The target was TrmB, a transcriptional regulator from Pseudomonadota.

Target sequence: MDHIDRNLLVALHQNAKTTVKALSERVGLSQPSCAERIKRLVERGVIEKFSIQLSPKAVGFPISAIVRVRPFPGEVARVEQVIRDIGEIVQCDKVTGEDAFFCRLHLRSIEELDHCLGRIAHYATTSTSIVRSMPVANRLPPLGGPAPRTSSPSTRP

The starting design was an 85-residue minibinder: GDEEEEEEDREILEEVIKLDRLQFERWARQRIRSPRRRRRALRKMRRFLNAERRRILAERAAGRRSFDDLIAEFQREFQRWWRQQ

Co-folded model of the target and the binder:
Amino acid sequence: MDHIDRNLLVALHQNAKTTVKALSERVGLSQPSCAERIKRLVERGVIEKFSIQLSPKAVGFPISAIVRVRPFPGEVARVEQVIRDIGEIVQCDKVTGEDAFFCRLHLRSIEELDHCLGRIAHYATTSTSIVRSMPVANRLPPLGGPAPRTSSPSTRP
Amino acid sequence: GDEEEEEEDREILEEVIKLDRLQFERWARQRIRSPRRRRRALRKMRRFLNAERRRILAERAAGRRSFDDLIAEFQREFQRWWRQQ
């Protein structure tokens, strides 16, 4: 992946509806060459999909929580299945360490959160944190990136 | 500004307290079979949470400690109290 590919990824992350014309102008390629690069990024799985990002609060899910889940001995497979069946869990990582699962939930109410936890509690202990804010939201990792901090005391934004 | 932040802090505190209450209630239904003892445990839990709510709001108003530190301390104290039940 070269610097042109990185610039395309950054531009598309900022606005996925950016036209091939605008992208080609930004990176200094012909439109066919730019389109071919994007096609290859998709084919290689560098770009996994194009989709939307919702505001959970705006669509009626004002409560967000992070739930760490530690299955009882022998219950990992059962807990994983229960997690799959809970629609309010929108992301779950199976991780190393004492807590096998880290789940992100969006919920309509605290009662709904408690109901979800109750379903898991049959097979696991849980530790729940209600999300207060998100200081860093869904952003790209540094793609071989430059060192912009040479002109600023702040860290990379 | 400050009034919005204070309201947001108050809302977060109420959400945390409500979750703690609901979790304790579920635990009590499962672990305390005597209705009389269960009612007593729930009264003690409510007294604890009400006292903590008042303390946290007072300390937040005094401005000497961050609200995040107060919530973290409260969660540790509630879990410690709960383990003694």

The site on TrmB combined helical residues (I110, E111, L113, D114, L117, G118 and A121), strand residues (I63, T128, S129 and I130) and the loop residue R132. None of these binders was made or assayed, so all structures and effects on binding are predictions. Each design made one replacement in the current lead, the best binder up to that point. The first lead was the starting design, which could not be placed on the target with confidence.

## Design 1: Q23E

Q23E, in binder helix 1, was inferior to the starting design by the score. The replacement turned a neutral amide into a negative carboxylate of similar size. Neither version had a reliable pose, so contacts could not explain the decline.

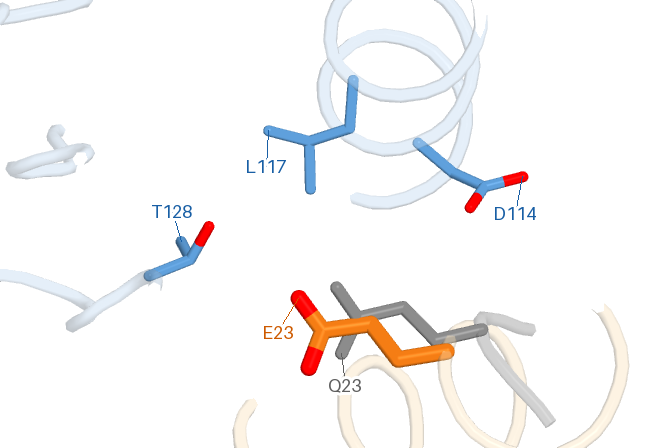
Close-up of Q23E, with the old side chain in gray, the new one in orange and target residues D114, L117 and T128 in blue. Here and below, any dashes link polar atoms that lie close in one sampled model; the text counts only contacts that most of the models share.

## Design 2: R26M

By the score, R26M in helix 1 was inferior to the current lead. Methionine kept a long, flexible side chain but removed the positive charge. Placement remained uncertain, leaving no particular interaction to blame, and R26 was retained.

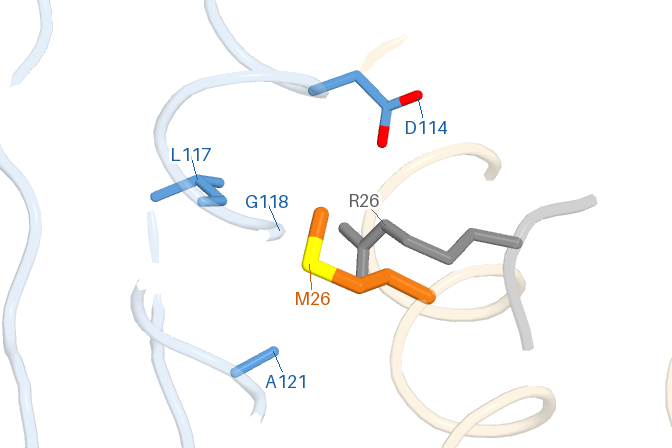
The R26M replacement, shown with target D114, L117, G118 and A121.

## Design 3: D68W

The helix 3 replacement D68W gave a design that was inferior by the score. A small acid became a bulky aromatic residue, but with no trustworthy complex before or after, the cause stayed unresolved. The current lead stood.

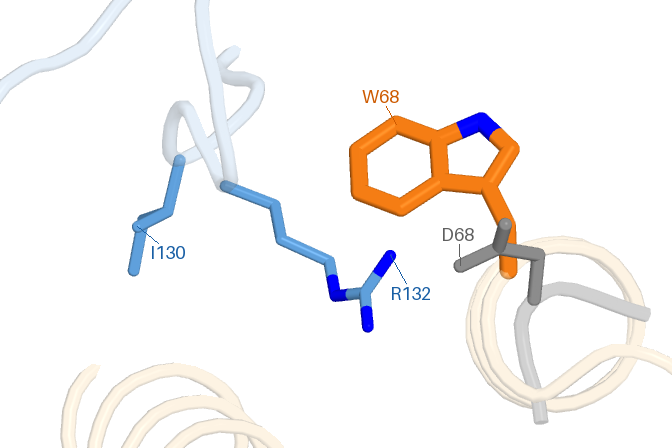
Close-up of D68W with target I130 and R132.

## Design 4: Q23V

Q23V was about level with the current lead by the score. The short, branched, nonpolar valine left the binder's position as uncertain as glutamine had, and it was not carried forward.

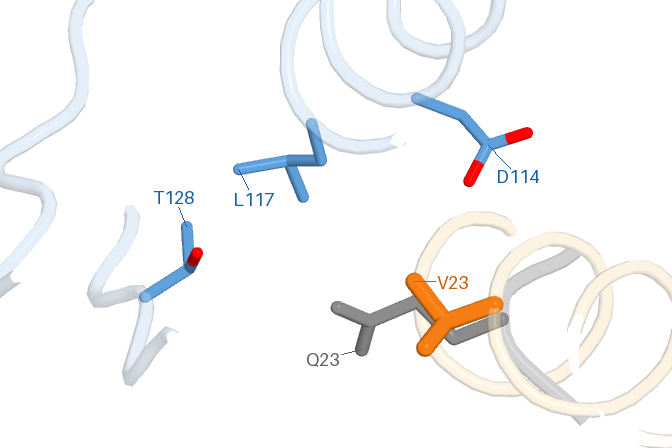
Q23V, drawn with target D114, L117 and T128.

## Design 5: L22E

With L22E in helix 1, the design was inferior by the score. A charge took the place of a hydrophobic side chain, but neither model was dependable enough to show what the position touched. The starting design remained the current lead.

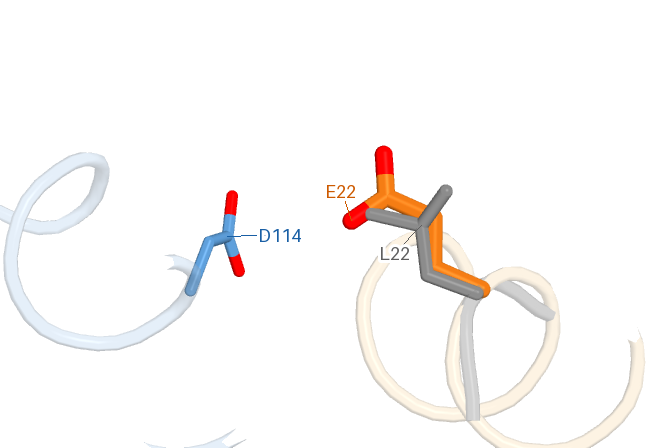
L22E and target D114, with the old binder laid onto the new pose.

## Design 6: E15M

E15M, in helix 1, was superior by the score and became the current lead. With E15 the binder had lacked a settled position, whereas M15 now lay against target I63, I110 and I130. These isoleucines formed a nonpolar patch spanning the helical and strand parts of the site. A flexible, hydrophobic methionine probably suited that patch better than a carboxylate, which is costly to remove from water.

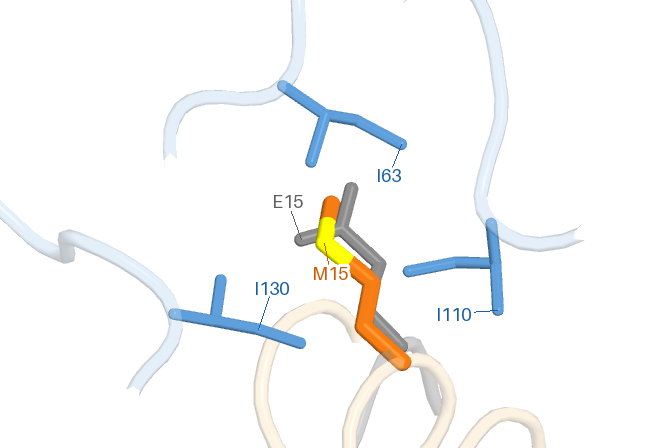
The E15M replacement with target I63, I110 and I130.

## Design 7: Q23M

Adding Q23M produced a design superior to the current lead by the score. Binder Q23 had only grazed target D114 and L117, while M23 packed against L117. A side chain both nonpolar and long may have been what helped, since charged glutamate had been inferior and short valine had made little difference, although both were tried before M15 was present. The current lead now carried E15M and Q23M.

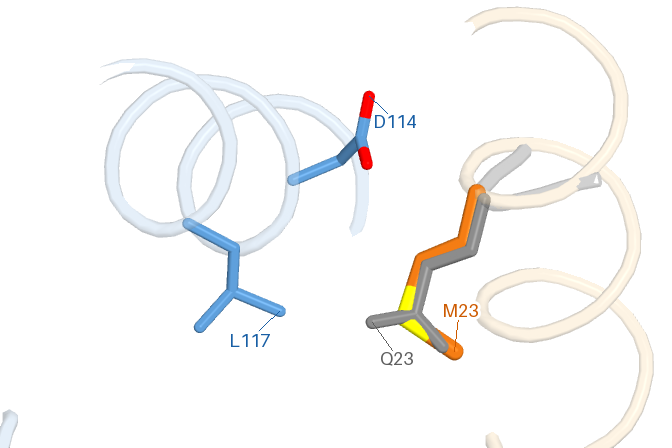
Close-up of Q23M with target D114 and L117.

## Design 8: E8N

E8N, early in helix 1, proved inferior by the score and was dropped. Neither E8 nor N8 kept a consistent contact with the target, so the interface offered no explanation. Asparagine favors helices less than glutamate does, which might have contributed.

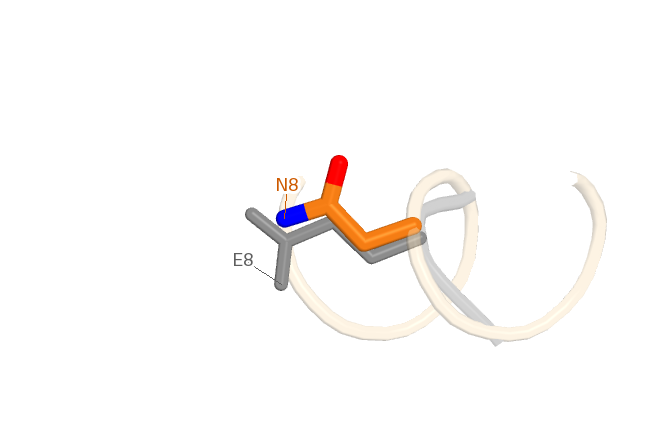
The E8N replacement, with no target residue near enough to be drawn.

## Design 9: D9E

By the score, D9E in helix 1 was essentially tied with the current lead. Binder D9 formed a salt bridge with target R132, whereas the longer E9 merely brushed that arginine. Keeping the charge thus did not preserve the pairing, though the even result suggested that this bridge counted for little here. D9 stayed.

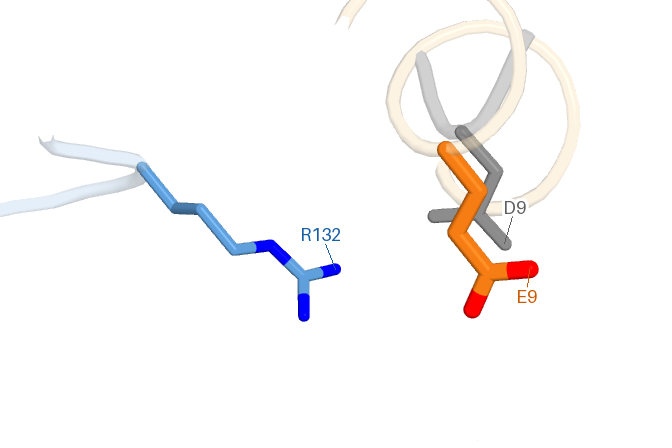
D9E, shown with target R132.

## Design 10: K18E

The charge reversal K18E in helix 1 was inferior by the score. Binder K18 had rested against target I110 and formed a salt bridge with E111. E18 kept the I110 contact but lost the bridge, and binder M23 also lost its packing against target L117. Repulsion between the two glutamates may have shifted the helix. K18 was kept.

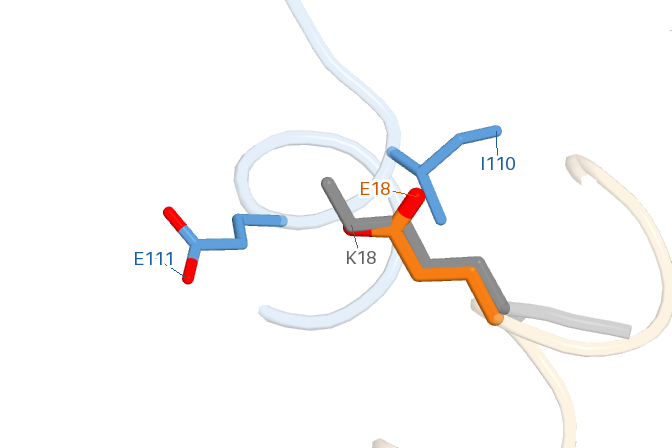
Close-up of K18E with target I110 and E111.

## Design 11: F67K

F67K, in helix 3, came out inferior by the score and was set aside. Binder F67 had lain against target R132, but K67 made only glancing contact. An aromatic ring offers arginine a flat surface, and exchanging it for a second positive charge plausibly made that approach less favorable.

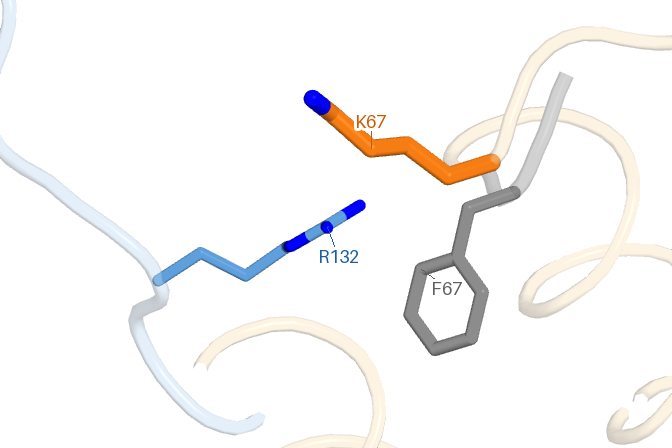
The F67K replacement with target R132.

## Design 12: L19K

L19K in helix 1 was far inferior to the current lead by the score. Binder L19 had sat in the middle of the site, against target I110, L113, D114, L117 and T128. With lysine there, the binder could no longer be placed reliably. Despite the nearby acid D114, these surroundings were largely nonpolar, and burying a charge in them was the likely cost. L19 was retained.

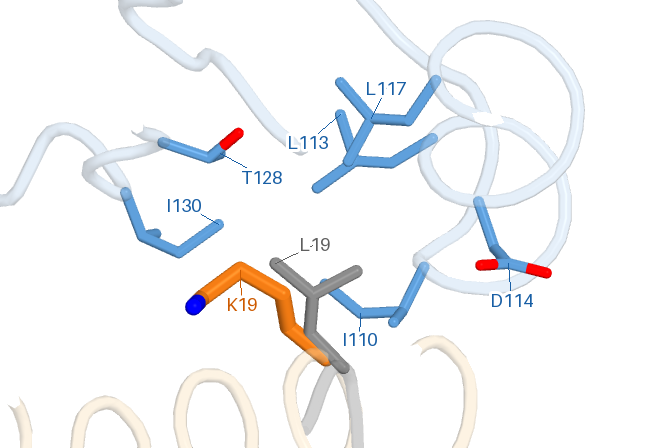
L19K, drawn with target I110, L113, D114, L117, T128 and I130.

## Design 13: I12W

By the score, the design carrying I12W in helix 1 was inferior by a wide margin. Binder I12 had packed against target R132, and W12 left the whole pose in doubt. Both side chains are hydrophobic, so the size or shape of the indole ring may have been the difficulty. The current lead was unchanged.

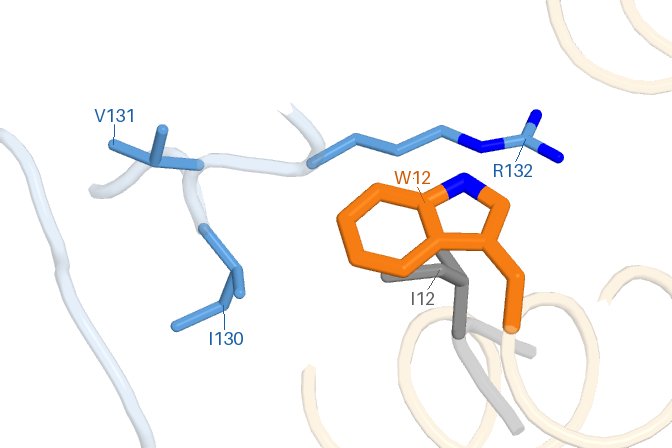
Close-up of I12W with target I130, V131 and R132.

## Design 14: R26E

R26E was far inferior by the score and was discarded. In the current lead, binder R26 made a salt bridge with target D114 and lay over G118. With E26, no dependable pose remained. The reversal probably exchanged attraction to D114 for repulsion, and a need for positive charge would also fit the earlier decline with R26M.

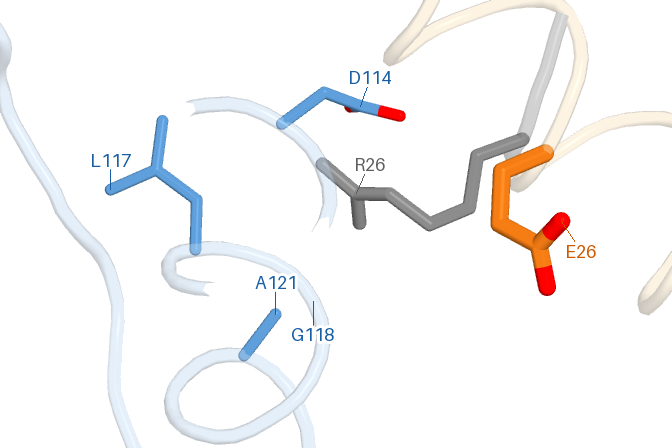
The R26E replacement with target D114, L117, G118 and A121.

## Design 15: V16Y

V16Y, in helix 1, was far superior by the score. Binder V16 had scarcely reached target I130, whereas Y16 packed against it and formed a hydrogen bond to its backbone. Tyrosine combines a broad ring with a terminal hydroxyl, which likely suited a strand presenting both a nonpolar side chain and an accessible backbone group.

Elsewhere, binder E8 gained a salt bridge with target R132, while binder F67 lost its packing there, so the benefit may not have been entirely local. V16Y joined E15M and Q23M in the current lead.

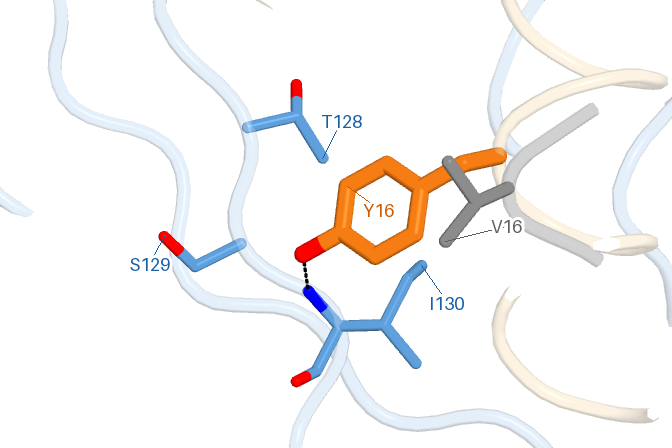
V16Y, shown with target T128, S129 and I130.

## Design 16: R26A

Against the new lead, R26A was inferior by the score. Binder R26 had still paired with target D114 and covered G118, while the short A26 held no lasting contact with the target. Methionine, glutamate and alanine had each fallen short of arginine, suggesting that its combination of reach and positive charge mattered. R26 stayed.

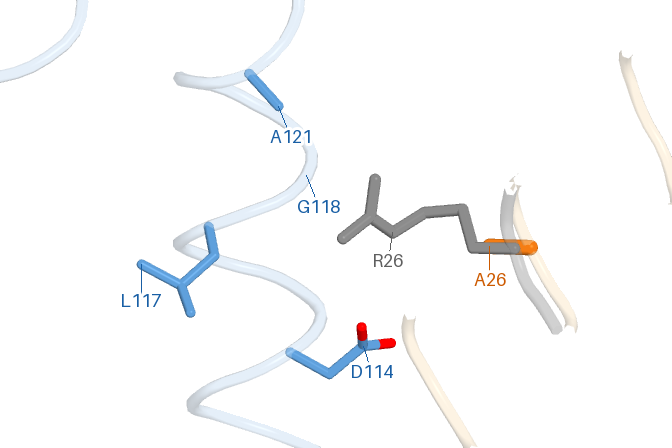
Close-up of R26A with target D114, L117, G118 and A121.

## Design 17: L22Y

L22Y gave a design far inferior to the current lead by the score, and it was not kept. Binder L22 and Y22 both packed against target I110, E111 and D114, so the contacts did not explain the drop. Taken with L22E, the result may reflect a preference for a nonpolar side chain of moderate size.

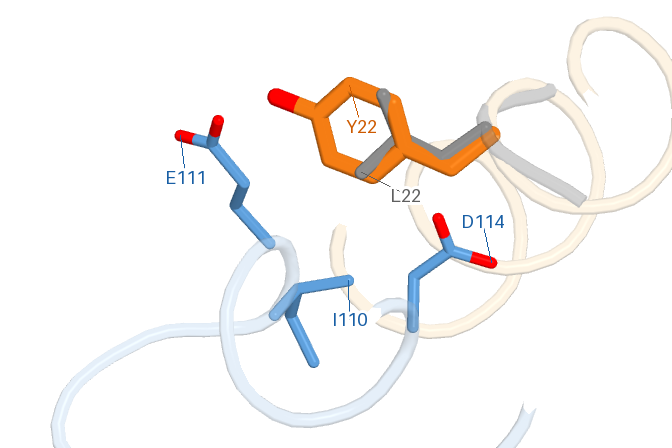
The L22Y replacement with target I110, E111 and D114.

## The final lead

The best binder overall was design 15, which carried E15M, V16Y and Q23M. It was far superior to the starting design by the score, and its interface was predicted with confidence.

Final sequence: GDEEEEEEDREILEMYIKLDRLMFERWARQRIRSPRRRRRALRKMRRFLNAERRRILAERAAGRRSFDDLIAEFQREFQRWWRQQ

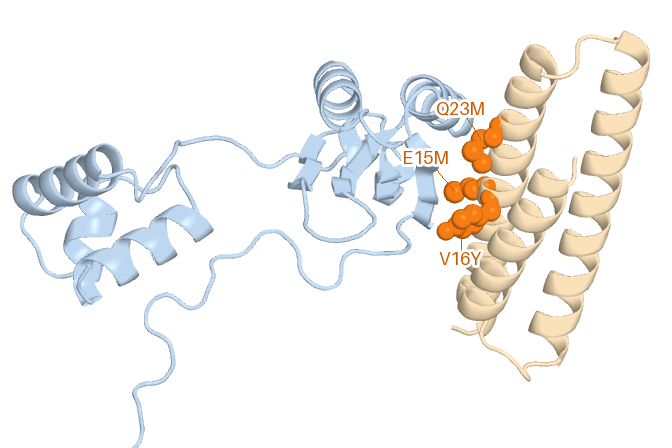
The whole final complex, with the target in pale blue, the binder in pale orange and the side chains that differ from the start as orange spheres.

## What the predictions favored

The predictions favored one binder helix presenting a hydrophobic face to TrmB. Binder L19 occupied the center, against target I110, L113, D114, L117 and T128, with L22 and M15 also meeting target I110. Leucine was preferred at 19 and 22, and a flexible nonpolar side chain at 15. At binder position 16, tyrosine supplied both packing and a backbone hydrogen bond at target I130. Methionine at 23 helped when introduced, although its contact with target L117 was not among those of the final interface.

Around this core, the models favored complementary charges: binder K18 with target E111, and binder R26 with target D114. Target R132 met binder I12 and the acids E8, D9 and D68, though the D9 bridge appeared dispensable when tested.

The changes most strongly disfavored were a positive charge at binder position 19, an acid at 26, and large aromatic rings at 12 and 22. The predictions also argued against acids at 18, 22 and 23, neutral replacements for R26, and E8N, F67K and D68W. Overall, they favored a closely fitted nonpolar center, added reach where a side chain fell short of the target, and opposite charges paired at the rim.